Interviewer: The target is a DUF1905 domain-containing protein from Herpetosiphon: MIIEITGPIWFWKGPAPWYFVTVPAEESSTIKAIAGLVTYGWGVIPAQVQIGKTRWSTSLIPKDGLYLVPIKKTIRLAEQLNEGDEVTLQLEIGE

The starting binder is a nanobody: QVQLVESGGGLVQPGRSLRLSCAASGYDSDFVLMAWYRQAPGKQRELVASITVLGTTYYADSVKGRFTISRDNGKNTVYLQMNSLKPEDTAVYYCNVDLNDYWGQGTQVTVSS

The two are predicted to dock like this:
Amino acid sequence: MIIEITGPIWFWKGPAPWYFVTVPAEESSTIKAIAGLVTYGWGVIPAQVQIGKTRWSTSLIPKDGLYLVPIKKTIRLAEQLNEGDEVTLQLEIGE
Amino acid sequence: QVQLVESGGGLVQPGRSLRLSCAASGYDSDFVLMAWYRQAPGKQRELVASITVLGTTYYADSVKGRFTISRDNGKNTVYLQMNSLKPEDTAVYYCNVDLNDYWGQGTQVTVSS
């Protein structure tokens, strides 16, 4: 399944600081509908993500009824991304 | 590439505790997901516990209430506190980061009377 989303990069200050893009509600519901087929049974969703020319593997993290796309430092440096930047991501999930 | 070094295993009597550690190197401290797996002889490797960068945890039913996963992002290290150990917990324990295909040598845990 391939999903395209657009949204701002935001910063989670919490106990382990990290950068994310939130998957919007409609796309999160689509992912949740297939979660039982693609997850290890513990809620995270394996995904291939592409921003610009950069593609990487990660896990989508469920939070507050939505999914978050973690944006690793190496990816942010490669694509020159900063907090607040509006980005378009392609998410490739499952079979 | 990632290098994973598990430690803290040993031979213990049932009901005792062990604390496993896993140091990850060869990356920046950029792990979204850290996990412990185990593999008993003749069985498939199975997930024991995981923890996300948000601190959200998962535990296999067989270890809930007895095992606790934690992480130290400053040291790229994941821990597994194993209490009330049972003979069924006997296995080689492996850590993993970000669902990677790279595995260390693991650390043997043997629970025997």

Where do they meet?

Designer: On target strands carrying W12, W18, F20 and I61, and loops carrying Y40, W42 and K72. Numbering runs sequentially along each chain, without an antibody scheme. The binder's CDR1 loop lies against target W18, CDR2 reaches W12, F20 and W42, and CDR3 meets Y40 and K72. All structures and binding outcomes here are computed, and none has been measured.

Interviewer: What comes of F31→H in CDR1 and L54→N in CDR2?

Designer: The candidate is predicted to bind far worse than the start. Binder F31 only grazes target W18, but L54 rests against target W12 and F20, where polar asparagine probably fits poorly. No reliable pose emerges to check that.

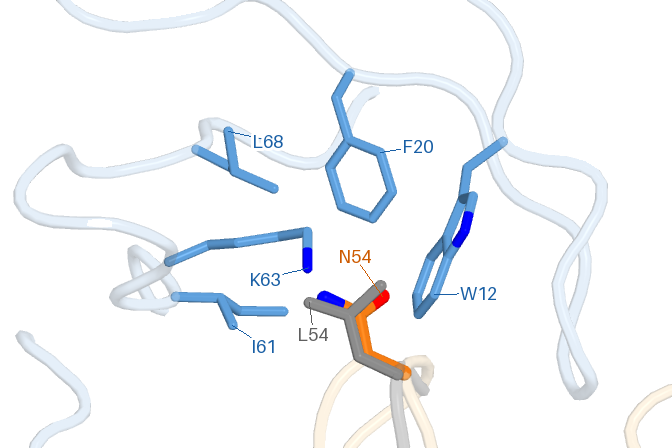
L54→N, with the old side chain gray, the new one orange, and target residues including W12 and F20 blue. Dashes in these pictures mark polar contacts in a single prediction; a bond that most other predictions lack is treated as absent in the text.

Interviewer: And L54→I, with D98→F and L99→M in CDR3?

Designer: Predicted affinity is lower. Phenylalanine cannot keep binder D98's salt bridge to target K72, and both replaced leucines make packing contacts. The new pose is uncertain, so the cause stays open.

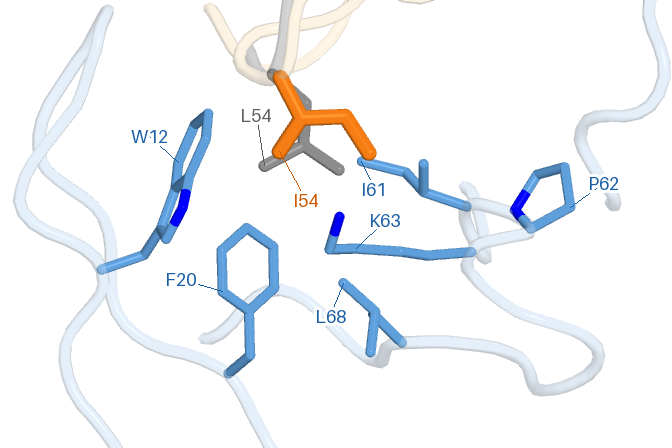
L54→I beside target W12, F20 and I61.

Interviewer: How about F31→Y with Y58→F in CDR2?

Designer: Predicted affinity is about the same, so the start remains the working design. Binder residue 31 still brushes target W18, and 58 still lies against target W42, suggesting that neither hydroxyl matters much.

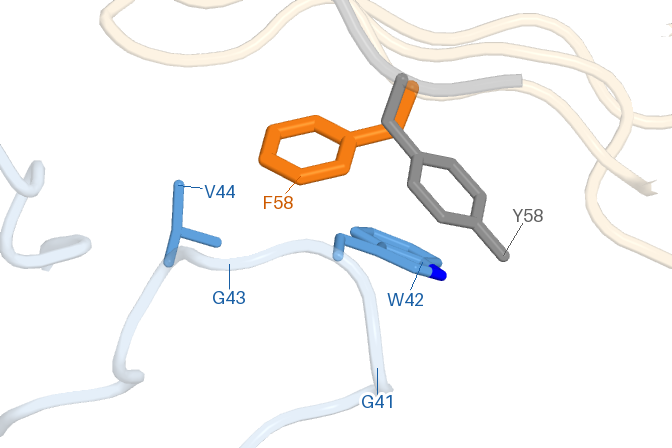
Y58→F beside target W42 and V44.

Interviewer: What if F31→Y comes with V32→D and L99→A?

Designer: That is predicted to bind far worse, with no dependable pose. Binder V32 sits against target W18, I61 and P70, where burying a charge is probably costly. Alanine would also shorten binder L99's reach toward target Y40 and P46.

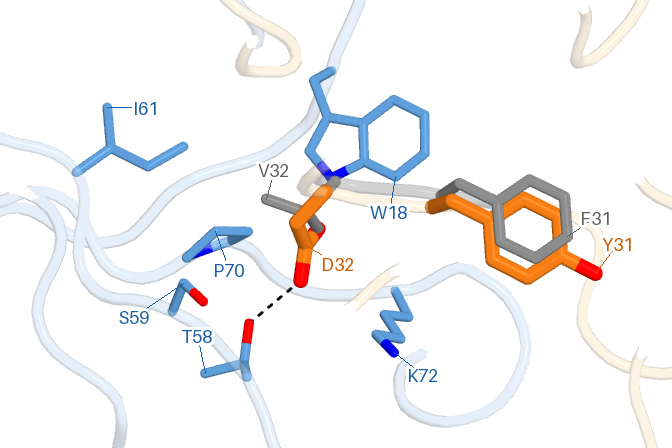
V32→D and F31→Y near target W18, I61 and P70.

Interviewer: And S29→Y, F31→L and V32→A, all in CDR1?

Designer: Predicted affinity is lower. Of these binder residues, only V32 is well packed against the target, so trimming it may leave a gap, though the candidate cannot be placed with confidence.

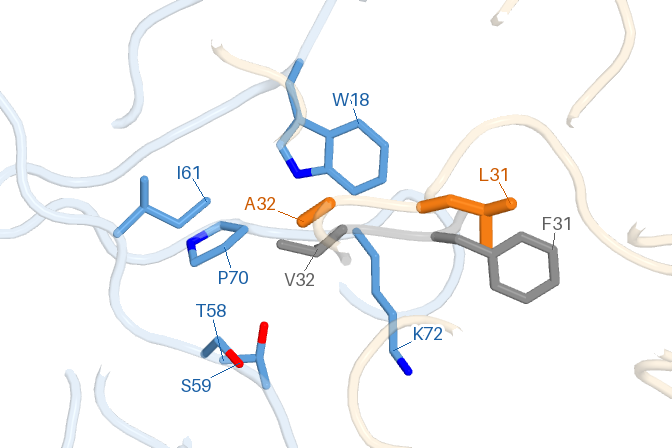
V32→A and F31→L near target W18, I61 and P70.

Interviewer: What about V32→P, S50→Q and L99→Y, one in each loop?

Designer: This is predicted to bind better and becomes the working design. Proline keeps the nonpolar contact with target W18 and P70, and glutamine stays against target W42. Tyrosine retains target P46 and trades Y40 for V44, hydrogen bonding to its backbone as a leucine side chain cannot. That may help, but no substitution is isolated.

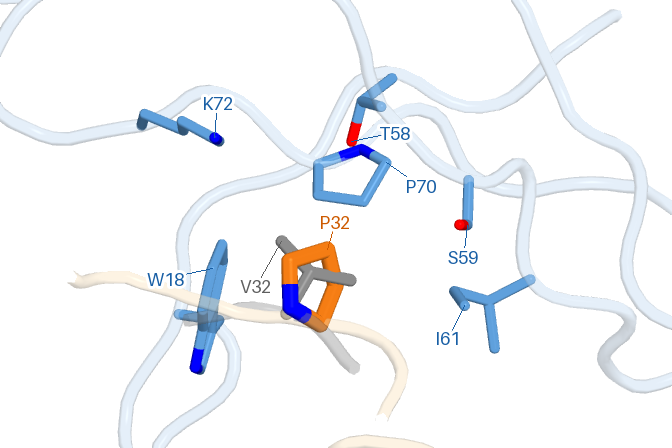
V32→P beside target W18 and P70.

Interviewer: How do L54→D and Y59→D in CDR2 fare?

Designer: Predicted affinity is far lower, and the pose changes. Binder residue 54 leaves target W12, F20, I61 and K63 for P15, while 59 skims target W42 either way. The largely hydrophobic patch probably tolerates a carboxylate badly.

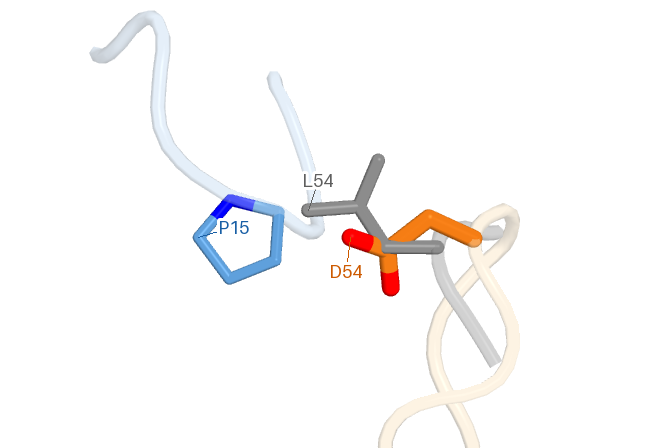
L54→D near target P15, with the old binder laid onto the new pose.

Interviewer: And L33→I with M34→E in CDR1?

Designer: The pair is predicted to bind better, and both are kept. Isoleucine holds leucine's contacts with target V44 and S59 and adds I61, so its branching may fit better. Binder residue 34 has no lasting contact before or after. Meanwhile, binder D98 exchanges its salt bridge with target K72 for a hydrogen bond to target T58.

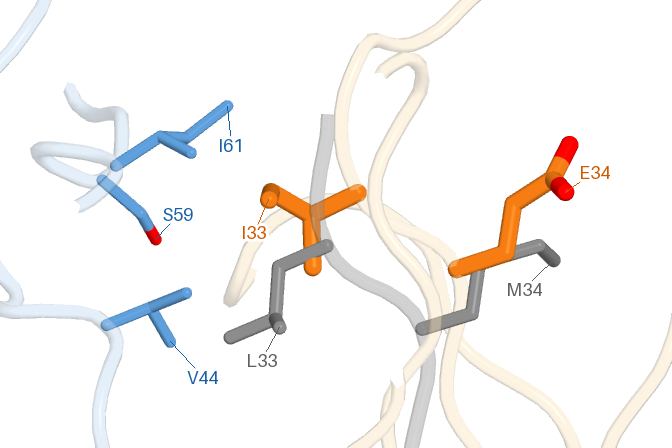
L33→I and M34→E with target V44, S59 and I61.

Interviewer: What follows from V53→A, L54→F and Y59→I in CDR2?

Designer: Predicted affinity is lower. Phenylalanine adds target L68, but alanine only grazes the surface where valine fits against target A16, W18 and F20. Binder D28 also loses a salt bridge to target K72. Those losses may outweigh the larger ring.

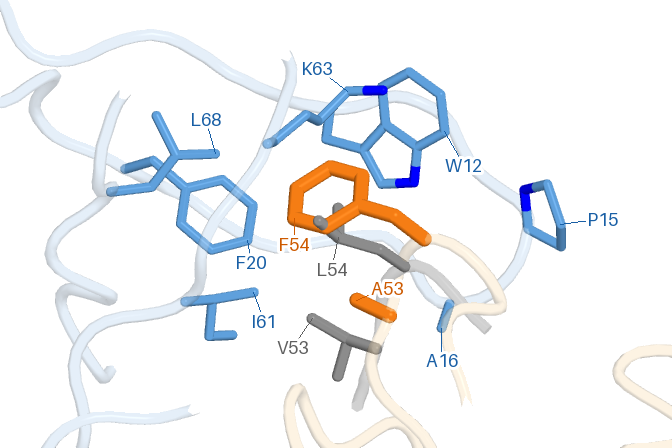
L54→F and V53→A among target W12, A16, F20 and L68.

Interviewer: And F31→L, L54→V and Y99→E?

Designer: The candidate is predicted to bind far worse. Glutamate gives up tyrosine's packing against target V44, P46 and S59, and the shorter valine no longer reaches target I61. Two hydrophobic contacts appear to weaken together.

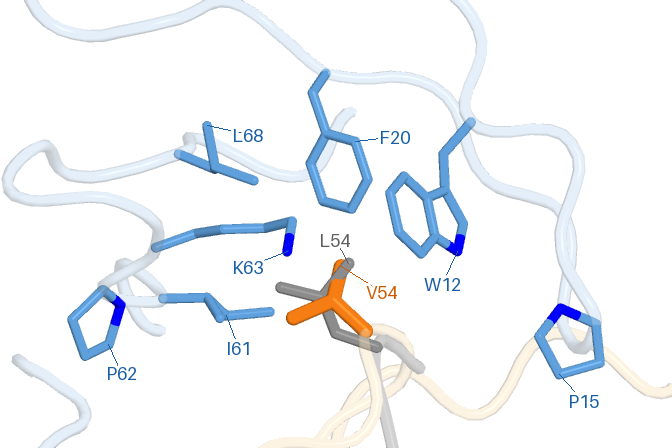
L54→V beside target W12, F20, I61 and K63.

Interviewer: What about T56→R, T57→R and Y58→G in CDR2?

Designer: Predicted affinity is higher, and all three join the working design. Their own contacts don't explain it: binder R56 just brushes target P62, R57 has no stable partner, and glycine loses most of tyrosine's contact with target W42. The benefit may be indirect, since binder V53 gains a backbone hydrogen bond to target W12 and binder Q50 reaches target V44.

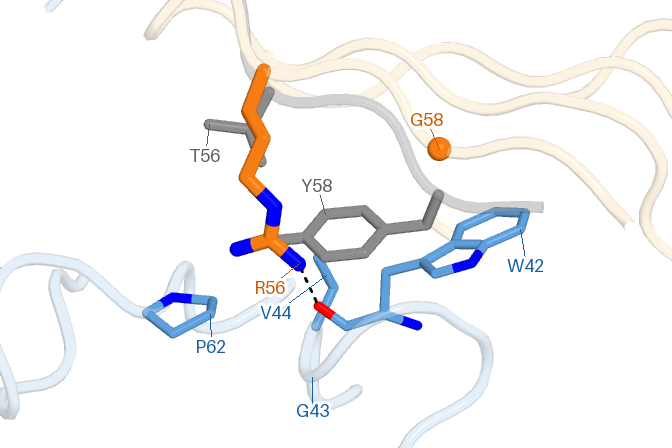
Y58→G and T56→R with target W42 and P62.

Interviewer: Back in CDR1, what do D28→N and D30→W do?

Designer: That candidate is predicted to bind far worse. Binder D28 forms a salt bridge with target K72 and a hydrogen bond with target T74, and neutral asparagine keeps neither. Binder residue 30 also shifts from target W18 to A16. Losing the charge pair is a plausible cause.

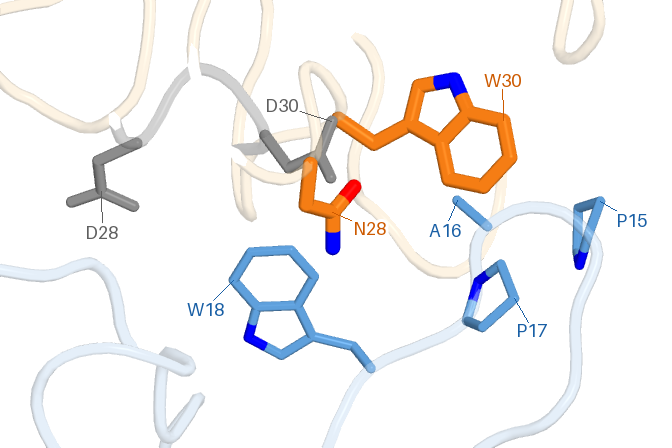
D30→W and D28→N near target A16 and W18, with the old binder laid onto the new pose.

Interviewer: And Y27→T, D28→L and D30→S?

Designer: Predicted affinity is far lower. Serine still meets target W18, but binder residues 27 and 28 both let go of target T74, and the bridge to target K72 disappears. This again suggests that the stretch anchors CDR1.

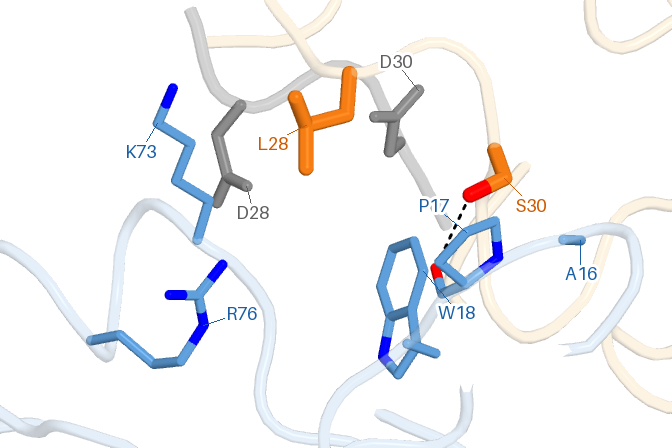
D28→L and D30→S near target W18, K73 and R76, with the old binder laid onto the new pose.

Interviewer: How about Y27→P with I33→L?

Designer: It is predicted to bind far worse. Proline loses tyrosine's contact with target T74 and may distort the loop. Leucine touches target Y40, V44 and S59 but misses I61, consistent with isoleucine fitting better.

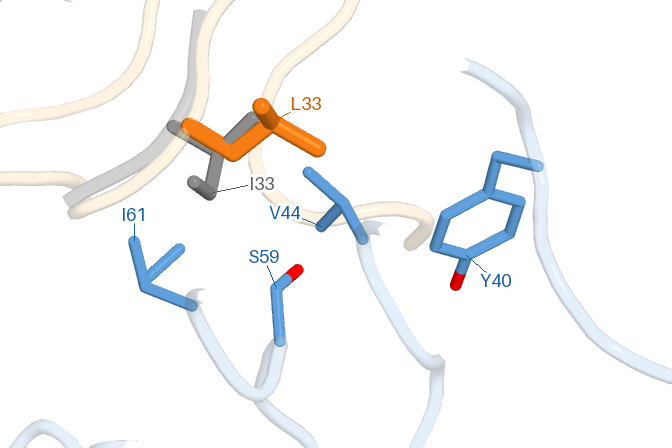
I33→L among target Y40, V44, S59 and I61.

Interviewer: What of D28→G, D30→T and R56→A?

Designer: Predicted affinity is much lower. Threonine preserves contact with target W18, and alanine loses only a light touch on target P62. Glycine has no side chain for target K72 or T74, which seems the likelier problem.

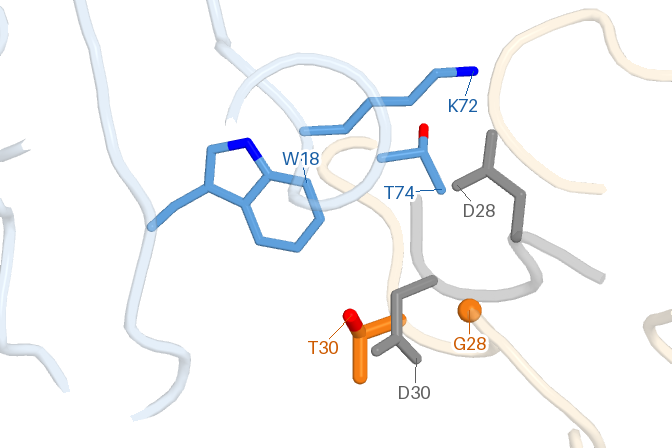
D28→G and D30→T with target W18, K72 and T74.

Interviewer: And G58→K, with N100→S and D101→N in CDR3?

Designer: Predicted affinity is essentially unchanged, so none is kept. Lysine restores packing against target W42 without evident benefit, and the two CDR3 positions make no persistent contact in either form.

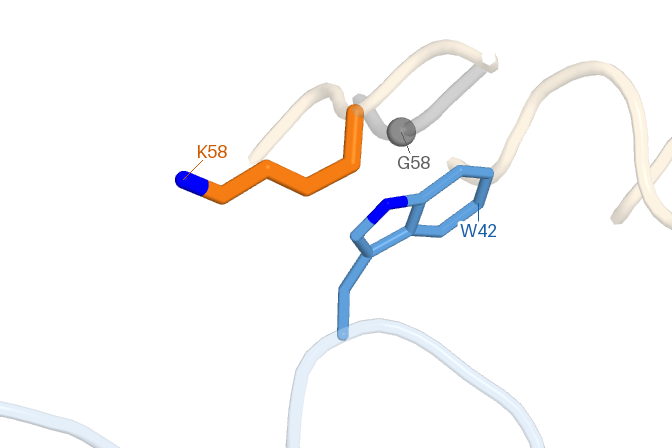
G58→K beside target W42.

Interviewer: What happens with Q50→L and V53→D?

Designer: The candidate is predicted to bind far worse and has no trustworthy pose. Binder V53 nestles against target A16, W18 and F20, probably a poor setting for a charge. Replacing binder Q50, beside target W42 and V44, may contribute too.

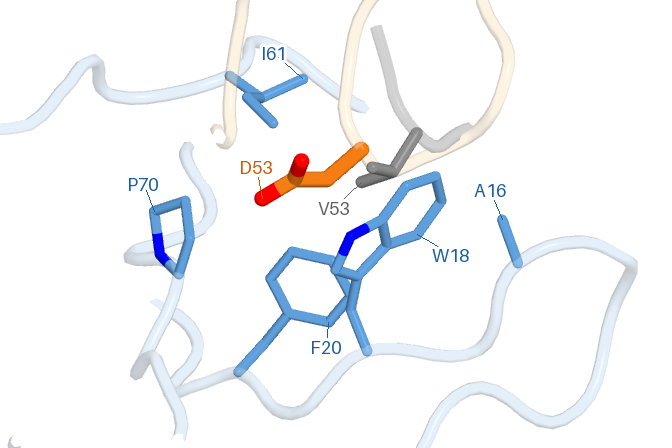
V53→D beside target A16, W18 and F20.

Interviewer: And D28→R with Y99→K?

Designer: Predicted affinity is lower. Arginine loses aspartate's contacts with target K72 and T74, as might be expected of a positive charge near lysine. Binder K99 keeps tyrosine's contact with target Y40 but loses target P46.

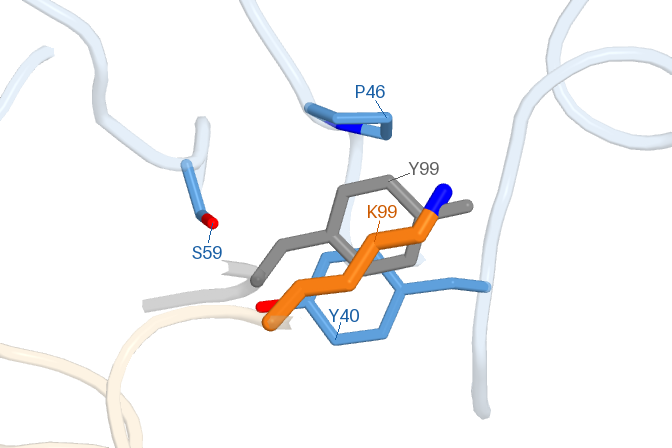
Y99→K with target Y40, P46 and S59.

Interviewer: What about I33→A and L54→I?

Designer: It is predicted to bind about as well, and the working design stands. Isoleucine keeps leucine's partners except target L68. Alanine merely skims target V44 and loses I61, so the contacts don't explain the tolerance, and bulk at binder position 33 seems not to be essential.

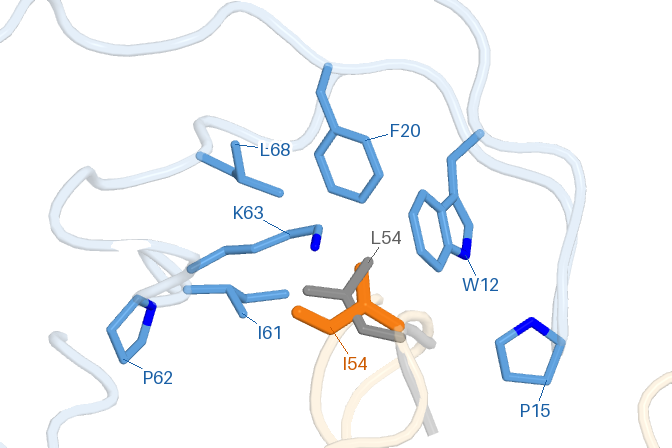
L54→I among target W12, F20, I61 and L68.

Interviewer: Which design comes out best overall?

Designer: The one carrying V32→P, I in place of L33, M34→E, S50→Q, T56→R, T57→R, Y58→G and L99→Y. It is predicted to bind far better than the start, with a confidently modelled interface. Its sequence is: QVQLVESGGGLVQPGRSLRLSCAASGYDSDFPIEAWYRQAPGKQRELVAQITVLGRRGYADSVKGRFTISRDNGKNTVYLQMNSLKPEDTAVYYCNVDYNDYWGQGTQVTVSS

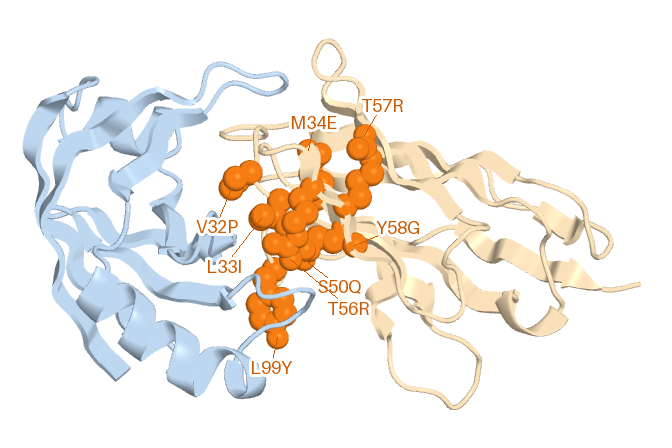
The final complex, with the target pale blue, the binder pale orange and side chains that differ from the start as orange spheres.

Interviewer: So what does this target want from a binder?

Designer: The predictions favor hydrophobic packing flanked by polar anchors. Binder P32, V53 and leucine or isoleucine at 54 cover the patch around target W12, W18 and F20. Binder Y99 offers a ring to target Y40 and P46, while binder Q50 and framework L47 meet target W42. Isoleucine suits binder position 33, though alanine is tolerated alongside L54→I.

For anchors, they favor aspartate at binder 28 facing target K72 and T74, with binder Y27 alongside, and binder D98 hydrogen bonding to target T58 and S59. Binder positions 58, 100 and 101 look permissive.

They disfavor charges at binder 32, 53, 54 and 99, and every tested replacement of D28. Because the substitutions come in groups, each of these preferences remains an inference.